Scientist: An arginine sits on a loop of the target, ribonuclease VapC1 from Methanocaldococcus jannaschii, beside a patch of hydrophobic side chains. The binder is a helical minibinder of 68 residues.

Target sequence: MKILKKLKKKLEKEESKILVDTSVLIDYFKKRRLEELGGEAISIITAVEFIRGISEHKQEQVLNIFKELFEIVYIDEEIIIPFSKIYRQLKKRGMLIDDADLYIACTAIIKNYPLWTKNKKHFERLKEFGLKIYDK

Starting binder: GLTFRERRDLRLARGFKAIFQVFREEAREELAVAEGSGDERRARELREDRREFSRAIAALQRIIDALQ

How do they meet?

Colleague: All structures and binding effects here are model predictions, not experimental findings. The arginine is target R32, which forms salt bridges with D49 and E52 on the binder's second helix. The first helix lays L12, F16, I19, F20 and F23 across the patch, which includes target F29, L34, F66 and L69.

Scientist: What do F23T and A56L do together?

Colleague: The mutant is inferior by the score. Binder F23 originally rests against target F29, F50 and I54, while A56 grazes target R32. Small, polar threonine may suit that greasy spot poorly, but the mutant cannot be placed reliably, and either change could be responsible.

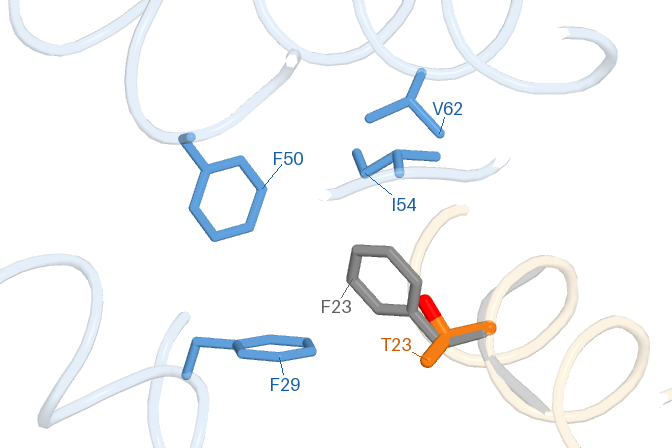
F23T laid onto the earlier pose near target F29, F50 and I54, with the old side chain gray, the new orange and target residues blue. The close-ups each come from a single predicted structure, whose polar contacts are dashed; some don't hold up in repeat predictions, and the text doesn't count them.

Scientist: And I19Y with D49E?

Colleague: A weaker binder is expected. Binder I19 fits against target V62, I65 and F66, where tyrosine may be too bulky, and glutamate lengthens a salt-bridge partner of target R32. The new contacts are uncertain.

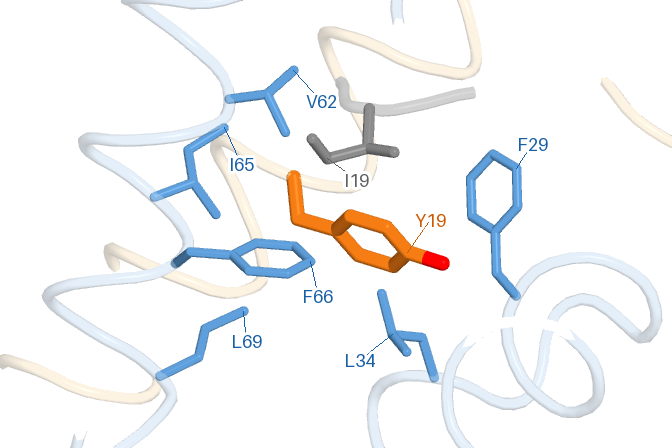
I19Y near target V62, I65 and F66.

Scientist: What about G15A with F23V?

Colleague: They are predicted to destabilize the complex. Binder G15 only brushes target I65 and L69. Alanine adds a methyl group there, while valine removes the ring beside target F29. Without a dependable pose, the cause stays open.

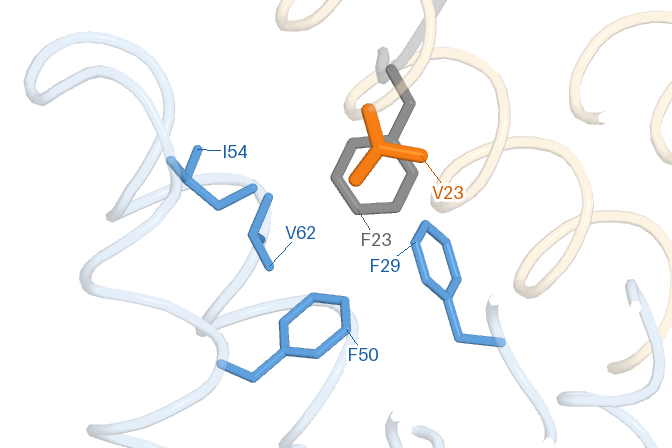
F23V near target F29, F50 and I54.

Scientist: I19R and F53Y?

Colleague: This pair is inferior by the score. Arginine brings charge to a hydrophobic spot, and tyrosine adds a hydroxyl to the ring lying against target F29 and R32. Burying either could be costly, though the mutant's placement is unresolved.

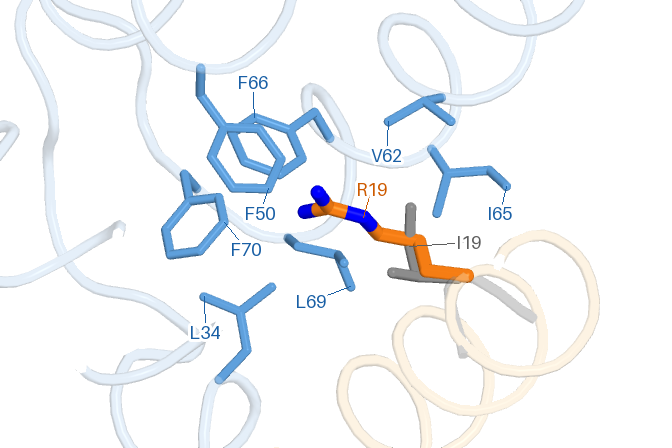
I19R laid onto the earlier pose near target V62, I65 and F66.

Scientist: How do G15L and E52D fare?

Colleague: The prediction is weaker binding. Leucine might crowd target I65 and L69, and the shorter aspartate might struggle to reach target R32, but no trustworthy pose confirms either idea.

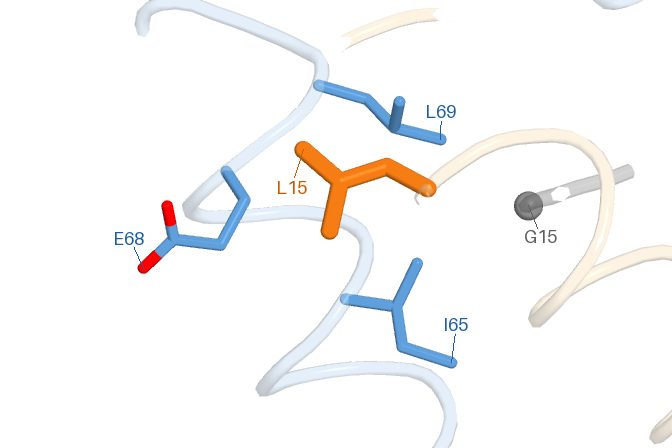
G15L near target I65, E68 and L69.

Scientist: What does E52P do alone?

Colleague: It is about level by the score. Proline still touches target R32, but both salt bridges to it disappear, and binder D49 makes a backbone hydrogen bond with it instead. A charge at binder position 52 therefore seems dispensable.

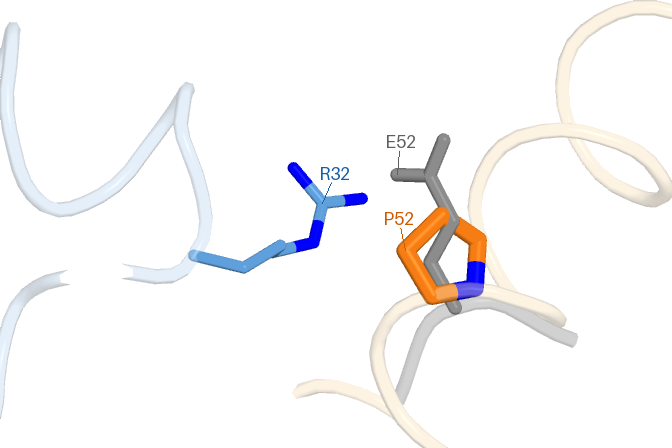
E52P beside target R32, with the old binder laid onto the new pose.

Scientist: And F16Y, on the first helix?

Colleague: Predicted stability hardly moves. The binder shifts, and the ring trades target L34 and F70 for L7 while keeping E35, G38 and L69. New hydrogen bonds from binder R8 and R11 to the target backbone may offset lost packing. The start remains the best design so far.

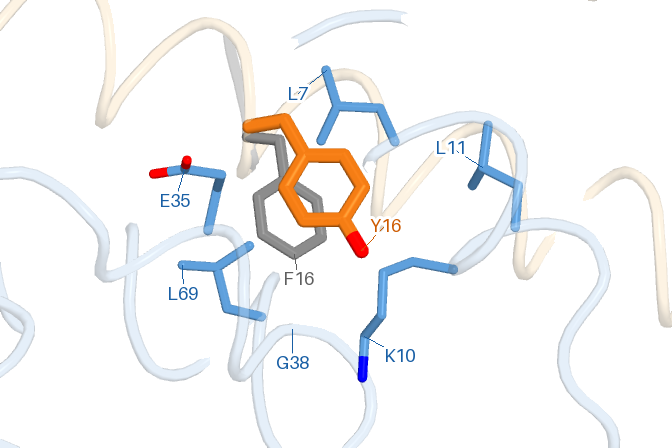
F16Y near target L7, E35, G38 and L69, with the old binder laid onto the new pose.

Scientist: What happens with F20Y and F23V?

Colleague: This mutant is expected to be a far stronger binder, and becomes the best design so far. Binder F20 lay against target R32 and L34. Tyrosine still touches R32 and adds hydrogen bonds to target E35 and the backbone of R32, R33 and L34. Binder V23 keeps only target F29. A hydroxyl satisfying the patch's polar rim is a plausible explanation, though this pair cannot apportion the credit.

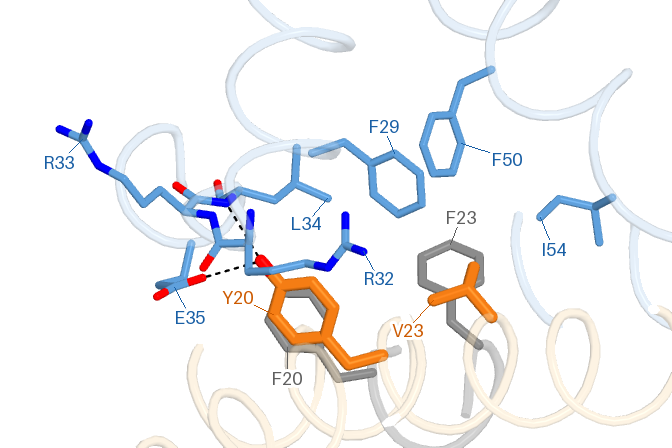
F20Y and F23V among target F29, R32, R33, L34 and E35.

Scientist: From there, what about I19L?

Colleague: It is predicted to stabilize the complex, and is carried forward. Leucine keeps target V62 and F66 but leaves I65. Binder V22 gains contact with target Q61, and binder E25 with target K58, while Y20 loses its bond to target R33. Moving the side chain's branch outward may let the helix settle more comfortably.

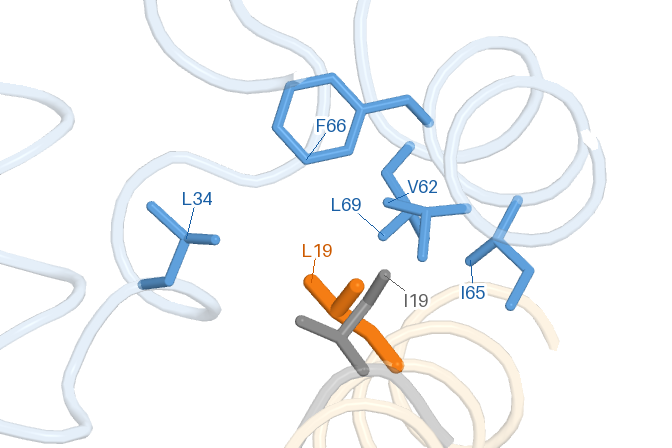
I19L near target V62, I65 and F66.

Scientist: And F4Y?

Colleague: There is no appreciable difference by the score, so it is not kept. Neither ring makes lasting contact with the target from this early position in the first helix.

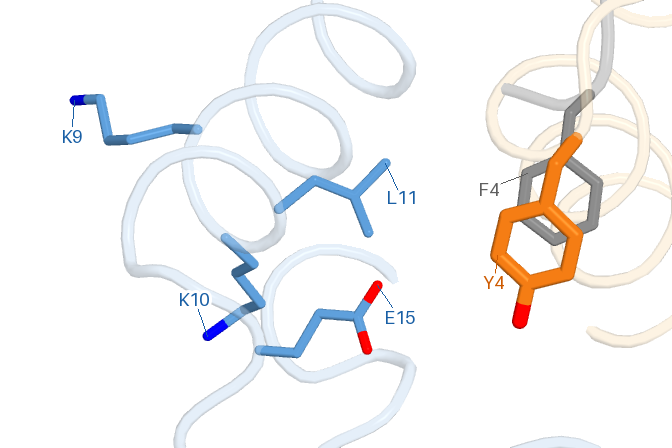
F4Y with target K9, K10, L11 and E15.

Scientist: How about L12M with E52W?

Colleague: The mutant is superior by the score, and both changes join the best design so far. Methionine touches target G38 and L69 as leucine did. Tryptophan gives up the salt bridge but stays against target R32, and aromatic rings generally pair well with arginine. Binder R11 and A18 pick up target E68 and I65, while some hydrophobic contacts elsewhere are lost. Either change could supply the benefit.

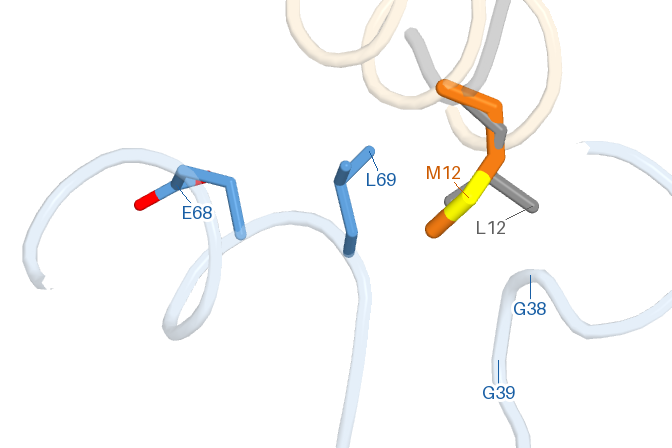
L12M near target G38, E68 and L69.

Scientist: What does E26L do?

Colleague: Expected binding is about the same, so E26 stays. This glutamate hydrogen-bonds to target S55 and forms a salt bridge with K58, whereas leucine merely leans on K58. New contacts from binder L19 to target V62 and binder E29 to target H57 may compensate.

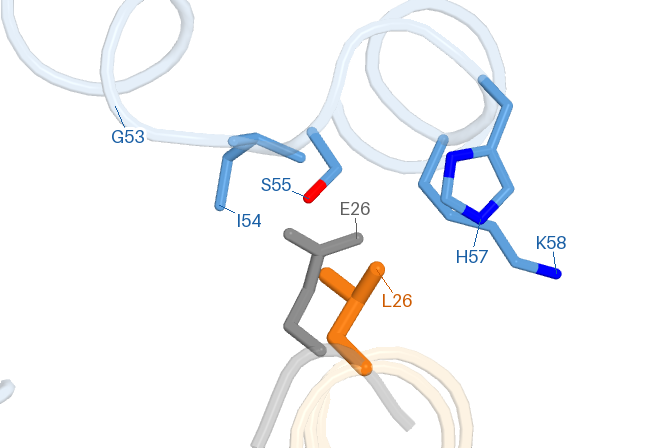
E26L near target S55, H57 and K58.

Scientist: And D49Q with W52Q?

Colleague: Together they are predicted to destabilize the complex, and are dropped. Binder Q49 loses the salt bridge and scarcely reaches target R32, while Q52 touches and hydrogen-bonds to it. Two neutral amides may serve that arginine less well than an acid and a ring.

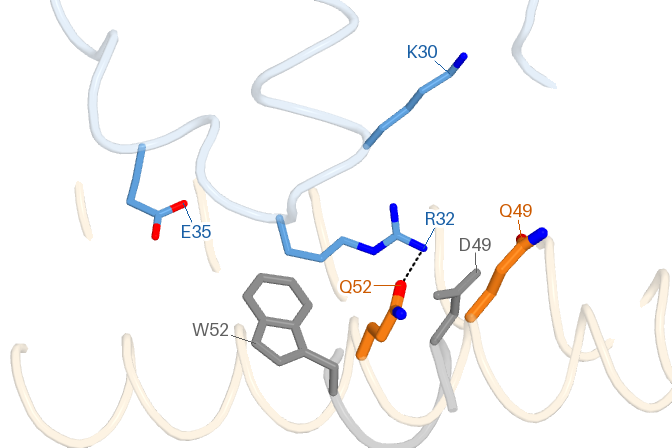
D49Q and W52Q near target K30, R32 and E35.

Scientist: What if W52Q comes with E26L instead?

Colleague: That roughly ties by the score, leaving the best design so far in place. Binder L26 again touches only target K58, and Q52 again bonds to target R32. Since E26L alone is neutral, tryptophan looks replaceable, which points to D49Q in the previous mutant, at least when the ring is also gone.

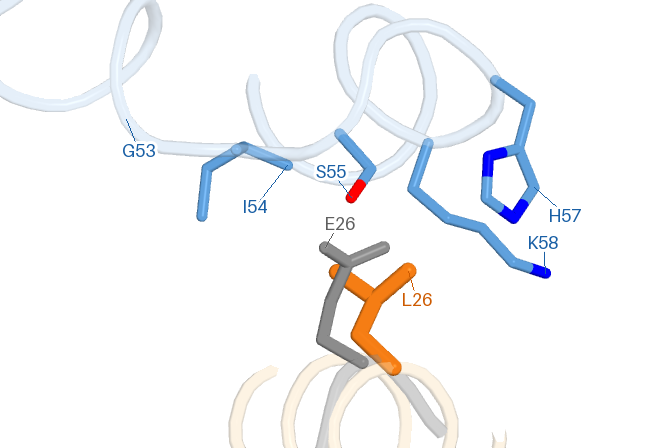
E26L beside target I54, S55 and K58.

Scientist: What about A18Y?

Colleague: It is expected to be a weaker binder, so alanine stays. Both residues touch target I65, and the contacts do not explain the difference.

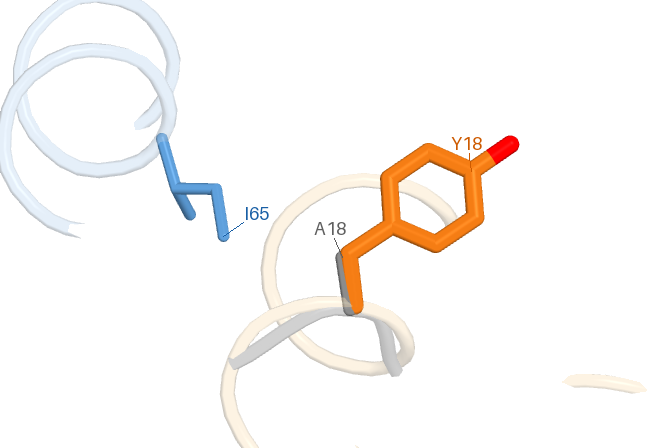
A18Y beside target I65.

Scientist: F16H with E48A?

Colleague: That mutant is far inferior by the score. Histidine keeps target L34, E35 and L69 but loses G38, while binder position 48 only skims target R32 either way. A smaller, more polar ring between leucines is the likelier cause, although E48A is not tested separately.

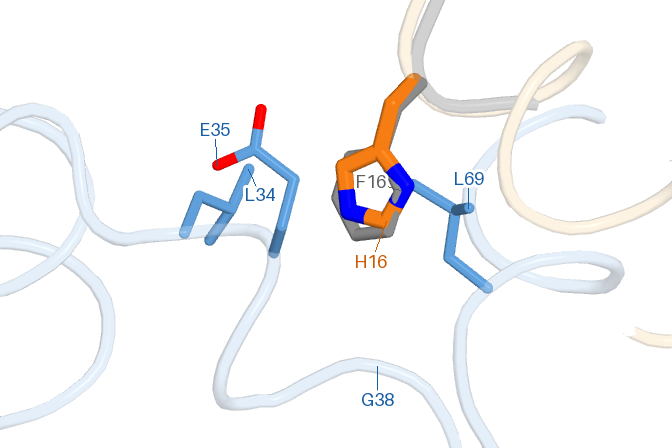
F16H among target L34, E35, G38 and L69.

Scientist: And Y20F?

Colleague: Removing the hydroxyl is predicted to destabilize the complex. The hydrogen bond to target E35 vanishes, and the ring hardly reaches that residue. This isolates the hydroxyl's contribution and supports a role for tyrosine in the earlier paired gain.

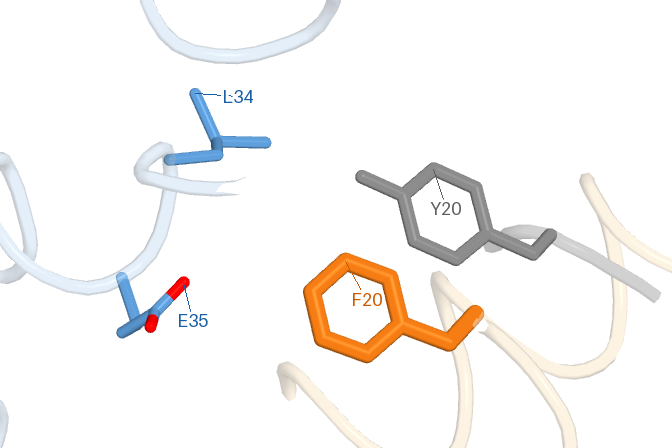
Y20F near target L34 and E35.

Scientist: Which design is best overall?

Colleague: The one carrying L12M, I19L, F20Y, F23V and E52W, which is expected to be a far stronger binder than the start.

Final sequence: GLTFRERRDLRMARGFKALYQVVREEAREELAVAEGSGDERRARELREDRRWFSRAIAALQRIIDALQ

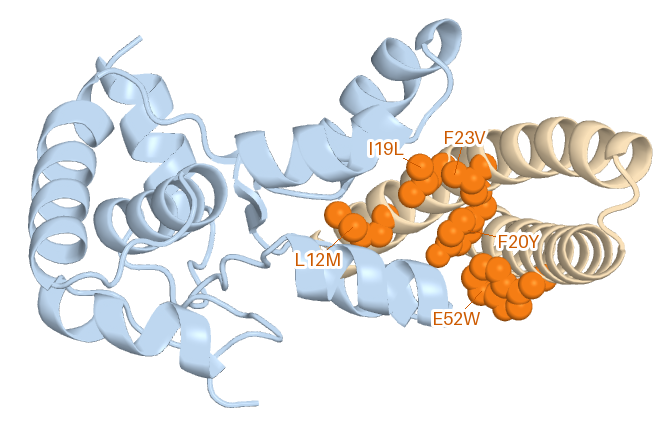
The final complex, with the target pale blue, the binder pale orange and side chains that differ from the start as orange spheres.

Scientist: So what does this target want from a binder?

Colleague: The predictions favor a hydrophobic helix face with a well-placed hydrogen-bond donor, binder Y20, meeting target E35. Around it, they favor phenylalanine or tyrosine at binder position 16 against target G38 and L69, leucine at 19 against target F66, and alanine over tyrosine at 18. Binder M12, V22, V23 and F53 complete the packing.

Beside target R32, they favor keeping aspartate at binder position 49, while 52 accepts tryptophan or glutamine. The polar contacts of binder E26 appear replaceable. They lean against losing the hydroxyl at 20 or adding a large ring at 18. On the less certain evidence of paired changes, they also disfavor histidine at 16, tyrosine or arginine at 19, threonine at 23, and alanine or leucine in place of the glycine at 15.